# Designing a nanobody against a sigma-70 region 4 protein

The target is a bacterial RNA polymerase sigma-70 region 4 domain-containing protein.

Target sequence: MTALDFLSQAYRLDLRIDSKLEQINSLNELATKCTATISDMPRKPNQNNSSMADTVAKIVDLQIEIDRDIHQLIDIKRRIVASIKAVDNKEFQTLLELRFLCGCTWEEIAIKMGFSIQHTYRMRDRALKKIVVNASGE

Starting nanobody, numbered sequentially along the chain: QVQLVETGGGLVQAGGSLRLSCATSGFDLALYNSGWYRQAPGKERELVASILSPSNILYADSVKGRFTISRDNAKNTISLEMNSLKPDDTAVYYCNIRRKGYPDDQNWGQGTQVTVSS

Predicted complex (target, then binder):
């Protein structure tokens, strides 16, 4: 995995996390409704209680699965942020943050940082060389 | 499907004004970053103005104070007001959009010619 491939994982990462959080909220609402239904049901007979308990268990299992997905996405974001912070040049850090965490084009970065576009491309190439990808570790 | 149509180009004398308009369709403009670029003959396309957020608008130094970019999400329109035009502003002007978080996924209009005579 190249440095560019690794950092590019940041694209839309916040949107993916927000989507998973919305799924958890929807499942919480469903589980709350199912729990209230069980509490209102007569205790005899309880065939519907067994089916509702199975349904609640399936909802909880799905929530656990989505929570694992959220943790994985957060771990990717943490690795990307840490990788950028490990670069010992503040201008390189700023350039990489604007590109991969803020989603700016190279032309926008050039204007924000007060550089020519050609200088911005040279800084990009140098900054990418400073990124250490975990898969390249020893 | 994303569609961008520029209008408002033409021939104008130096010191004059033009207003470019970009009609957008097929997407929610609020989810996109918007901008105007230009390309003069024999030159690379360059950023003129970009809207990153309502409070974060960028202009190339060469147009600062003369050009104003604006966006109307309800009308699906991106505009560029160009005042105090110079012959150096002669170029094809392109409307540009990209989804927030996808800086490489840029979408371009067909362009509109602006010619400033001295």
């Amino acid at each position: 995995m190249t440095a560019l491939d690794f950092l590019s994982q940041a694209y839309r990462l916040d949107l993916r996390i927000d989507s998973k959080l919305e799924q958890i909220n929807s499942l919480n609402e469903l589980a709350t409704k199912c729990t209230a239904t069980i509490s209102d049901m007569p205790r005899k007979p309880n065939q519907n209680n067994s089916s509702m308990a199975d349904t609640v268990a399936k909802i909880v299992d799905l929530q656990i699965e989505i929570d694992r997905d959220i943790h994985q996405l957060i771990d990717i974001k943490r690795r990307i942020v840490a990788s950028i912070k490990a670069v010992d040049n503040k201008e390189f850090q700023t350039l990489l943050e604007l590109r991969f965490l803020c989603g700016c084009t190279w032309e926008e970065i050039a204007i924000k940082m007060g550089f020519s576009i050609q200088h911005t491309y040279r800084m990009r190439d140098r900054a990418l060389k400073k990124i250490v990808v975990n898969a390249s570790g020893e | 499907q994303v569609q961008l149509v520029e209008t408002g180009g033409g021939l104008v004398q130096a010191g004059g004004s033009l207003r470019l308009s970009c009609a957008t369709s097929g997407f929610d403009l609020a989810l996109y970053n918007s901008g105007w670029y230009r390309q003069a003959p024999g030159k690379e396309r360059e950023l003129v103005a970009s809207i990153l957020s309502p409070s974060n608008i960028l202009y190339a130094d060469s147009v600062k104070g003369r050009f104003t970019i604006s966006r109307d999400n309800a009308k699906n329109t991106i505009s560029l007001e160009m005042n105090s035009l110079k012959p150096d502003d002669t170029a094809v002007y392109y409307c540009n959009i990209r989804r927030k978080g996808y800086p490489d996924d840029q979408n371009w209009g067909q362009g509109t010619q602006v010619t400033v005579s001295s």

All structures and binding outcomes here are predictions from modelled complexes, not measurements.

## CDR2 and the target helix around E108

Round 1. Is S50E/L52F predicted to harm or help the complex?

Result: It is predicted to do great harm. In the starting binder, S50 hydrogen-bonds to target E108, while L52 only grazes target C104 and E108. The variant cannot be placed reliably on the target. Repulsion between the new glutamate and target E108 is a plausible cause, though the bulkier phenylalanine may also contribute. The starting sequence remains the working design.

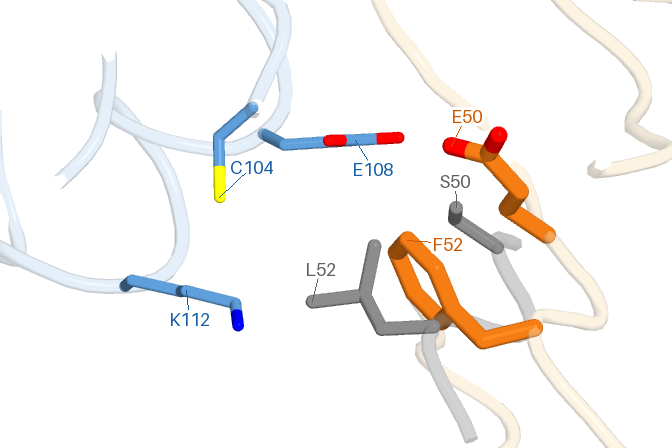
S50E/L52F near target C104, E108 and K112, with old side chains in gray, new ones in orange and target residues in blue. Only one of the repeated predictions is pictured each time, with dashes for its possible hydrogen bonds; a bond that most other predictions lack is treated as absent in the text.

Round 2. Is the N56Y variant expected to bind more tightly or more loosely than the working design?

Result: More loosely, by prediction. Binder N56, in CDR2, makes only glancing contact with target K112, and the tyrosine variant has no dependable binding pose. A large ring may be hard to accommodate here, but so faint an original contact does not explain the loss. N56 stays.

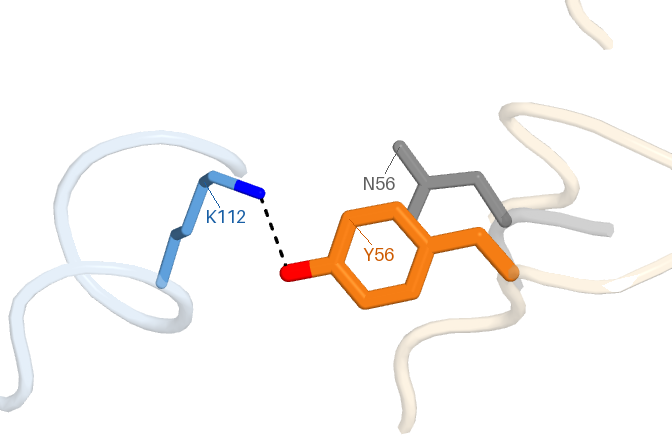
N56Y beside target K112.

## CDR1, CDR3 and the target surface from Y11 to the G103 loop

Round 3. Is G101Y/Y102E likely to reinforce the interaction?

Result: No, predicted binding is about the same. In CDR3, G101 lightly touches target Y11 and R12, and its tyrosine replacement merely brushes target Y11, D14 and L101 through G103. Binder Y102 rests against target R12. Glutamate could in principle pair with that arginine, but it only skims target R12 and L15. Neither mutation is kept.

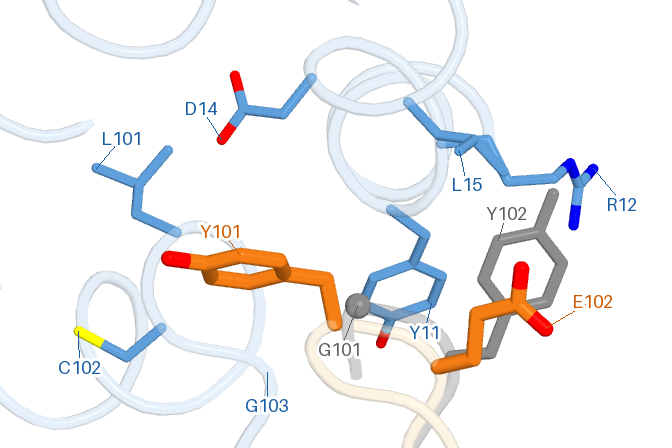
G101Y/Y102E with target Y11, R12, D14, L15 and L101 through G103.

Round 4. Is the computed effect of N33R/G101R on affinity enhancing, neutral or detrimental?

Result: Enhancing, in the model. Binder N33, in CDR1, scarcely reaches target G103, whereas arginine hydrogen-bonds to the backbone of target C102 and G103. Its long side chain ends in donors well suited to backbone carbonyls. In CDR3, the new R101 lies against target D14 and forms a salt bridge with target D18, contacts that glycine lacked. This round cannot divide the credit, and both mutations enter the working design.

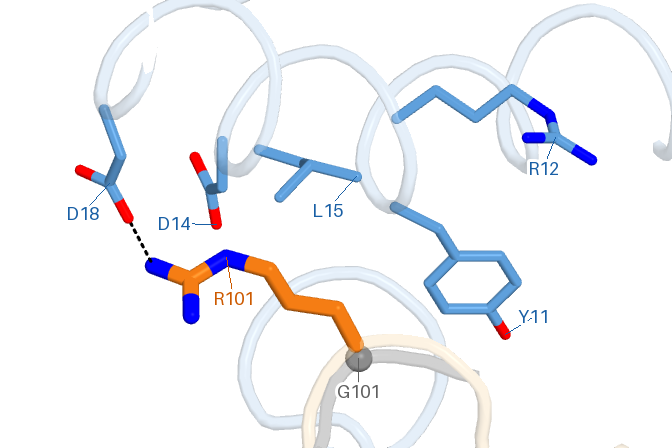
G101R beside target Y11, R12, D14, L15 and D18.

Round 5. Which label fits the prediction for R98N/Y102G: beneficial, detrimental or neutral?

Result: Strongly detrimental. Binder R98, in CDR3, hydrogen-bonds to the backbone of target G103, leans on target T105 and forms a salt bridge with target E108. Binder Y102 covers target R12 and L15. With both side chains shortened, no trustworthy pose emerges. The pair probably removes too much contact, although neither mutation can be blamed alone. Both are discarded.

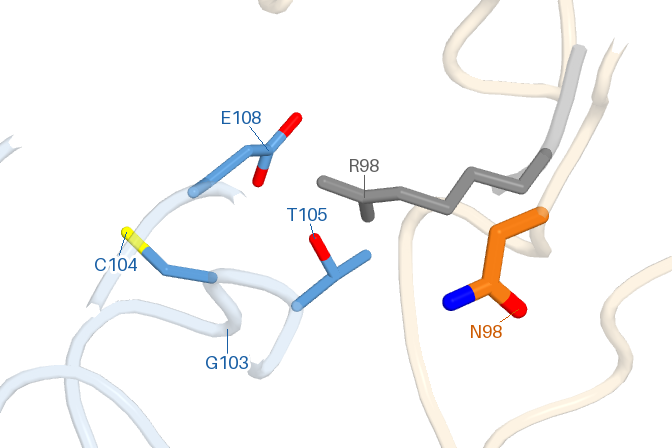
R98N near target G103, C104, T105 and E108.

Round 6. If R98Y is the only difference from the working design, does predicted binding stay the same?

Result: No, it is predicted to increase greatly. Tyrosine gives up arginine's salt bridge to target E108 and its hydrogen bond to the target G103 backbone. It keeps contact with target T105, lies against E108 and hydrogen-bonds to that glutamate. Elsewhere, binder R101 gains a backbone hydrogen bond to target R12, while binder Y102 and P103 lose their packing against target L15 and T105, respectively.

A firm ring with a polar tip seems to suit this site better than a flexible charged chain, even one that forms a salt bridge. Y98 joins R33 and R101 in the working design.

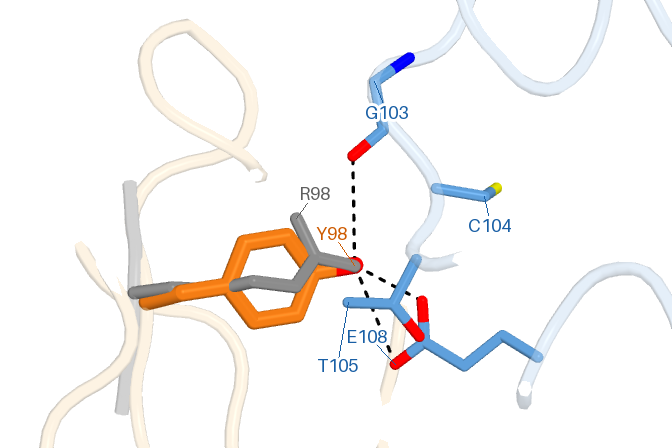
R98Y with target G103, C104, T105 and E108.

Round 7. Is L58P/K100R expected to be harmful or helpful to the complex?

Result: Neither; the prediction is roughly neutral. In CDR2, proline keeps leucine's contact with target K112 but loses that with target E108. In CDR3, the loosely engaged K100 becomes an arginine that forms a salt bridge with target D14 and rests on target C102. Binder R101 also pairs with target D14, and binder L52 meets target K112. Gains and losses may cancel, or these contacts may matter little. The working design is unchanged.

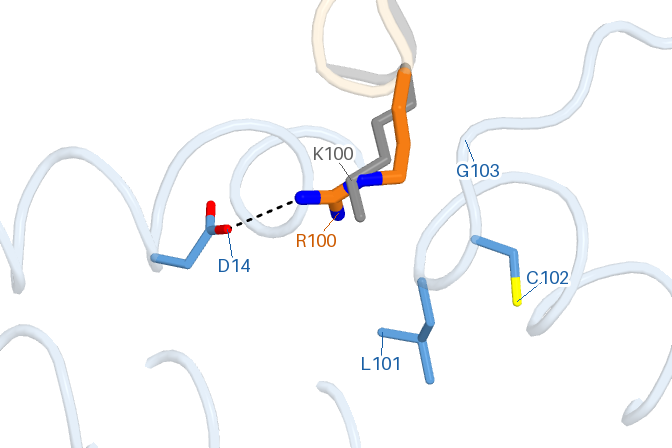
K100R near target D14, L101, C102 and G103.

Round 8. Does the model have the Y98R/R101G variant binding more tightly or more loosely than the working design?

Result: Far more loosely, as modelled. Both positions return to their starting residues. Binder R98 recovers its old contacts, including the salt bridge with target E108. In the working design, R101 by now lies against target Y11 and L15 and makes its backbone hydrogen bond to target R12, whereas glycine hardly engages that helix. Binder L52 also leaves target C104, while binder K100 gains contact with target C102.

The outcome agrees with round 6 in favoring tyrosine, but does not reveal the separate cost of glycine. Y98 and R101 stay.

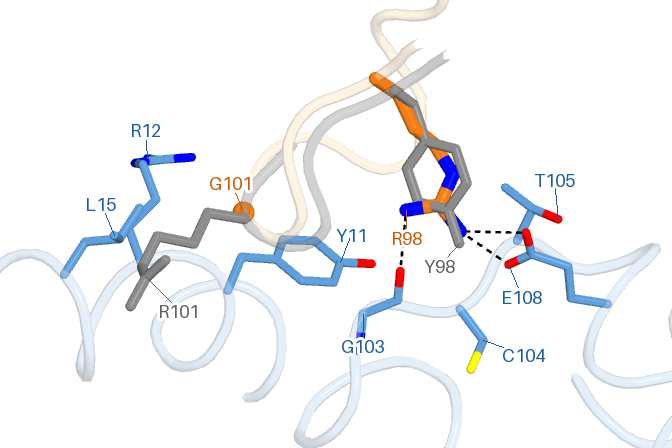
Y98R/R101G with target Y11, R12, L15, G103 through T105, and E108.

Round 9. Is the modelled interaction reinforced by Y98E/R101N?

Result: No, it is predicted to be severely undermined. The variant finds no convincing pose, so its contacts are unknown. Glutamate removes the ring that lies on target T105 and would bring a negative charge near target E108, a likely mismatch. Asparagine may also lose arginine's reach to target Y11 and L15. Neither is adopted.

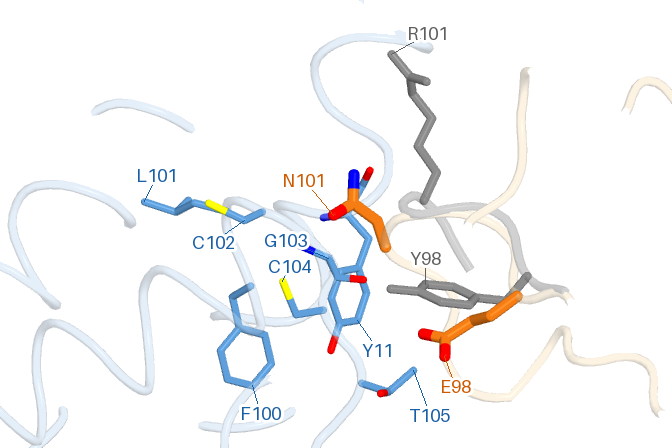
Y98E/R101N laid onto the earlier design's pose, with target Y11 and F100 through T105.

Round 10. How is the predicted effect of Y98F/P103I on affinity best classed: enhancing, neutral or detrimental?

Result: Detrimental, by a large computed margin. Phenylalanine still sits on target T105, but it lacks tyrosine's hydroxyl and no longer engages target E108. In CDR3, isoleucine retains proline's contacts with target Y11, R99 and G103 and adds target C104 and T105.

The surrounding interface shifts. Binder R33 loses its hydrogen bond to target C102 and pairs with target E108, while binder L52 leaves target C104 and E108. In the binder framework, Y37 gains a hydrogen bond to target T105 and E44 meets target I117. These additions do not compensate. The missing hydroxyl, the loss of proline's rigidity, or both could be responsible, and the pair is dropped.

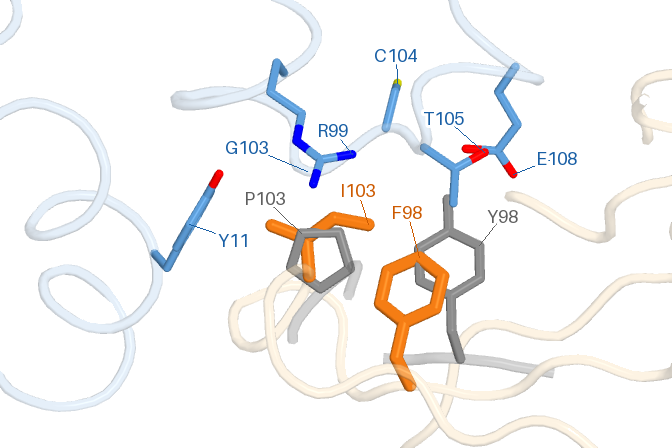
Y98F/P103I among target Y11, R99, G103 through T105, and E108.

## Around target E108 and along the Y11 helix

Round 11. Is S50R/Y59E predicted to be beneficial, detrimental or neutral?

Result: Detrimental. Arginine replaces serine's hydrogen bond to target E108 with a salt bridge, but binder L52 loses its packing against target C104. Binder position 59, also in CDR2, only grazes target I111 with either side chain. Arginine may be too bulky despite its complementary charge, though a cost from Y59E cannot be excluded. Neither is carried forward.

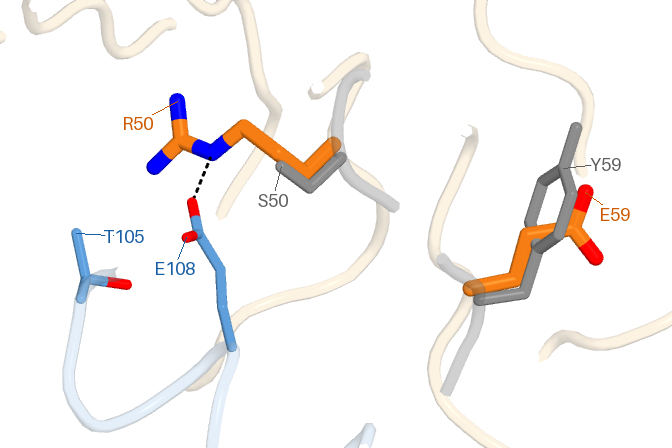
S50R/Y59E with target T105 and E108.

Round 12. With K100S as the sole change, would modelled binding remain the same?

Result: No, it is expected to decrease. Binder K100 only brushes target Y11, C102 and G103, and serine actually settles against G103. The contacts do not explain the decline. Lysine's charge might help at longer range, and K100 is retained.

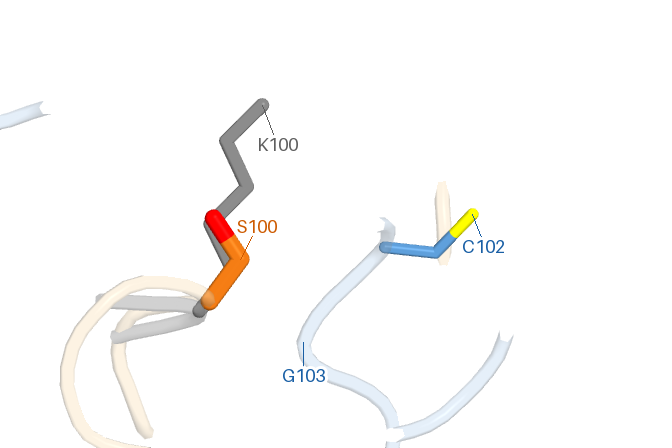
K100S beside target C102 and G103.

Round 13. Does the prediction make R101S harmful or helpful to the complex?

Result: Neither; it is about neutral. Serine gives up arginine's packing against target Y11 and L15, but it hydrogen-bonds to the target Y11 backbone and preserves the backbone hydrogen bond to target R12. A long, positive side chain therefore appears dispensable here. With no clear gain, the working design keeps R101.

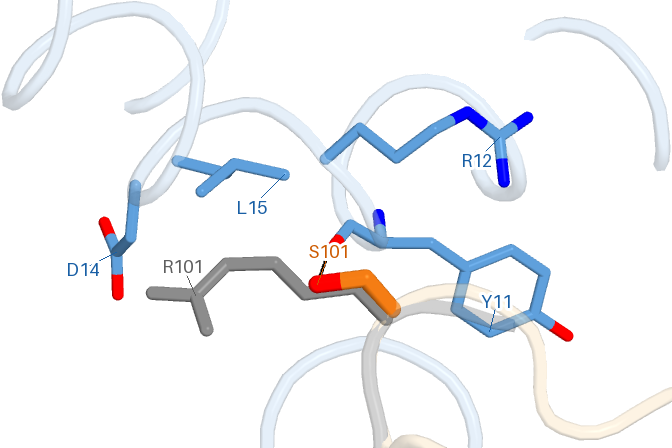
R101S next to target Y11, R12, D14 and L15.

Round 14. Should the L58P/Y102R variant bind more tightly or more loosely than the working design?

Result: More loosely, according to the prediction. As in round 7, proline loses target E108 while keeping target K112, which binder L52 also picks up. Binder Y102 lies against target R12, but arginine in its place finds no lasting partner, and binder R101 loses its backbone hydrogen bond to R12.

Since L58P was earlier part of a neutral pair, suspicion falls on placing a positive charge beside target R12. That remains an inference, because K100R may have masked a cost of proline. Both mutations are set aside.

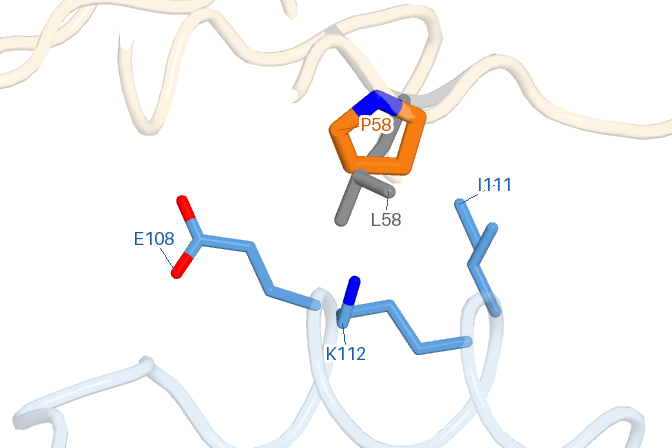
L58P near target E108, I111 and K112.

Round 15. Is R101K likely to strengthen the interaction?

Result: No, it is predicted to weaken it. Lysine preserves the positive charge and the packing against target Y11 and L15, yet the backbone hydrogen bond to target R12 disappears. Serine keeps that bond and is tolerated, which suggests that backbone placement matters more here than charge. R101 stays.

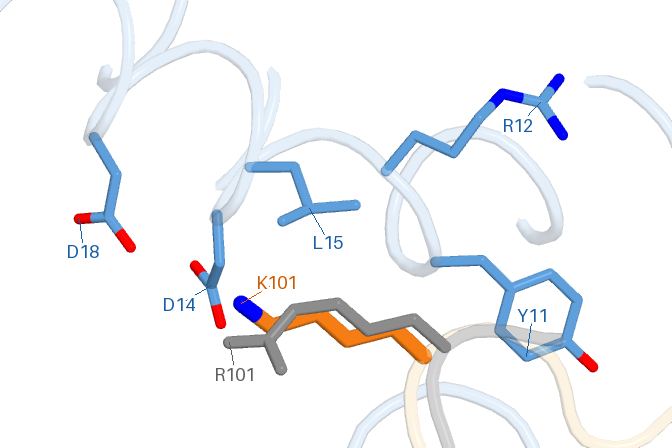
R101K alongside target Y11, R12, D14, L15 and D18.

## The target's G103 loop and its flanks

Round 16. Does K100W have an enhancing, neutral or detrimental effect on computed affinity?

Result: A detrimental one, in the model. Like lysine, tryptophan makes only faint contacts, here with target D14 and L101 through G103. Binder Y102 gains packing against target Y11, and binder P103 against target C104 and T105, but binder R101 loses its backbone hydrogen bond to target R12. The ring may displace CDR3, although bulk cannot explain why serine also fares worse. Both remove a positive charge, which the neutral pair in round 7 preserves. K100 remains.

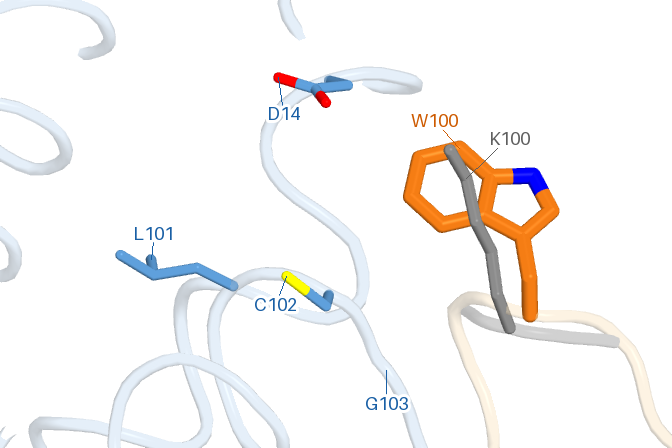
K100W with target D14, L101, C102 and G103.

Round 17. Which predicted label belongs to R33A: beneficial, detrimental or neutral?

Result: Highly detrimental. Alanine cannot replace arginine's hydrogen bonds to the backbone of target C102 and G103, and it makes no stable contact. Binder L52 loses target C104, and binder R101 and Y102 lose their holds on target R12. Binder R99 gains a salt bridge with target D18 and binder Y102 meets target Y11, but binder R101 ends up near the like-charged target K77.

This single mutation suggests that R33 helps position the whole interface, and the working design keeps it.

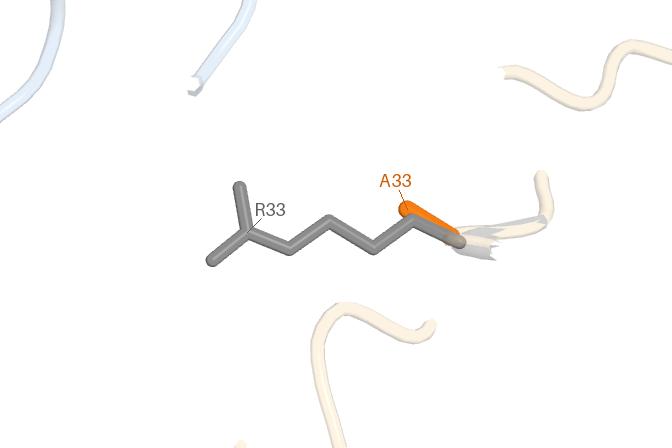
R33A with the old binder laid onto the new pose, where no target residue is near enough to be drawn.

Round 18. If S50T/D104G is all that differs from the working design, is binding expected to stay the same?

Result: No, predicted binding decreases. Threonine preserves serine's hydrogen bond and packing with target E108. In CDR3, glycine removes the salt bridge between binder D104 and target R99. Binder R101 and Y102 also lose their holds on target R12, while binder K100 and Q106 gain contact with target C102 and T105, respectively. The missing salt bridge and a looser loop are the likelier causes, though neither mutation is tested alone. Neither is kept.

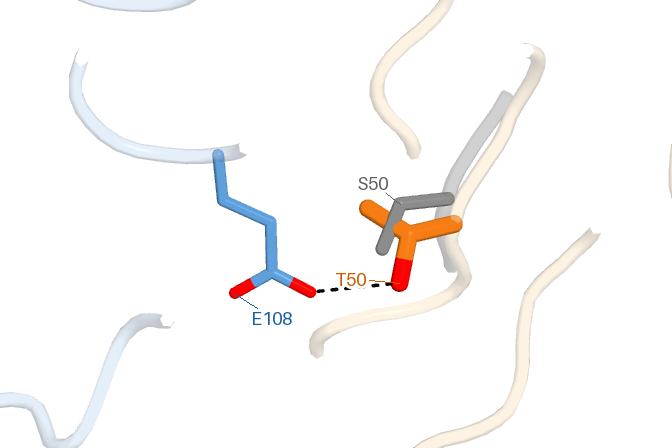
S50T beside target E108.

## The whole interface

The best design is the one from round 6, carrying N33R/R98Y/G101R. It is predicted to bind far better than the starting nanobody, and its interface is modelled with confidence.

Final sequence: QVQLVETGGGLVQAGGSLRLSCATSGFDLALYRSGWYRQAPGKERELVASILSPSNILYADSVKGRFTISRDNAKNTISLEMNSLKPDDTAVYYCNIYRKRYPDDQNWGQGTQVTVSS

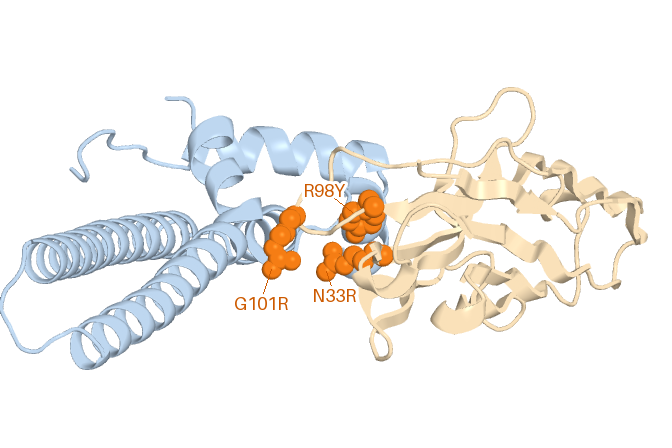
The final complex, with the target in pale blue, the binder in pale orange and the side chains changed by N33R/R98Y/G101R as orange spheres.

The predictions most clearly favor arginine at binder position 33, donating hydrogen bonds to the backbone of target C102 and G103, and tyrosine at position 98, with a ring for target T105 and a hydroxyl for target E108. Nearby, the favored binder keeps a small, polar S50, while its Y37, L47, L52 and L58 pack along target C104 and the helix from E107 to K112.

In the rest of CDR3, the predictions favor a residue at 101 that preserves the backbone hydrogen bond to target R12, as arginine and serine do, and probably a positive side chain at 100. Paired mutations give more tentative support to binder Y102 against target R12, binder P103 against target Y11, R99 and G103, and an acidic binder D104 opposite target R99.

The predictions argue against trimming binder R33, placing lysine at 101 or placing tyrosine at 56. Less directly, they disfavor acidic side chains facing target E108 and a positive one at binder position 102, beside target R12. An added salt bridge or extra packing is no assurance of better predicted binding, especially when it comes at the expense of the hydrogen bonds from binder positions 33, 98 and 101.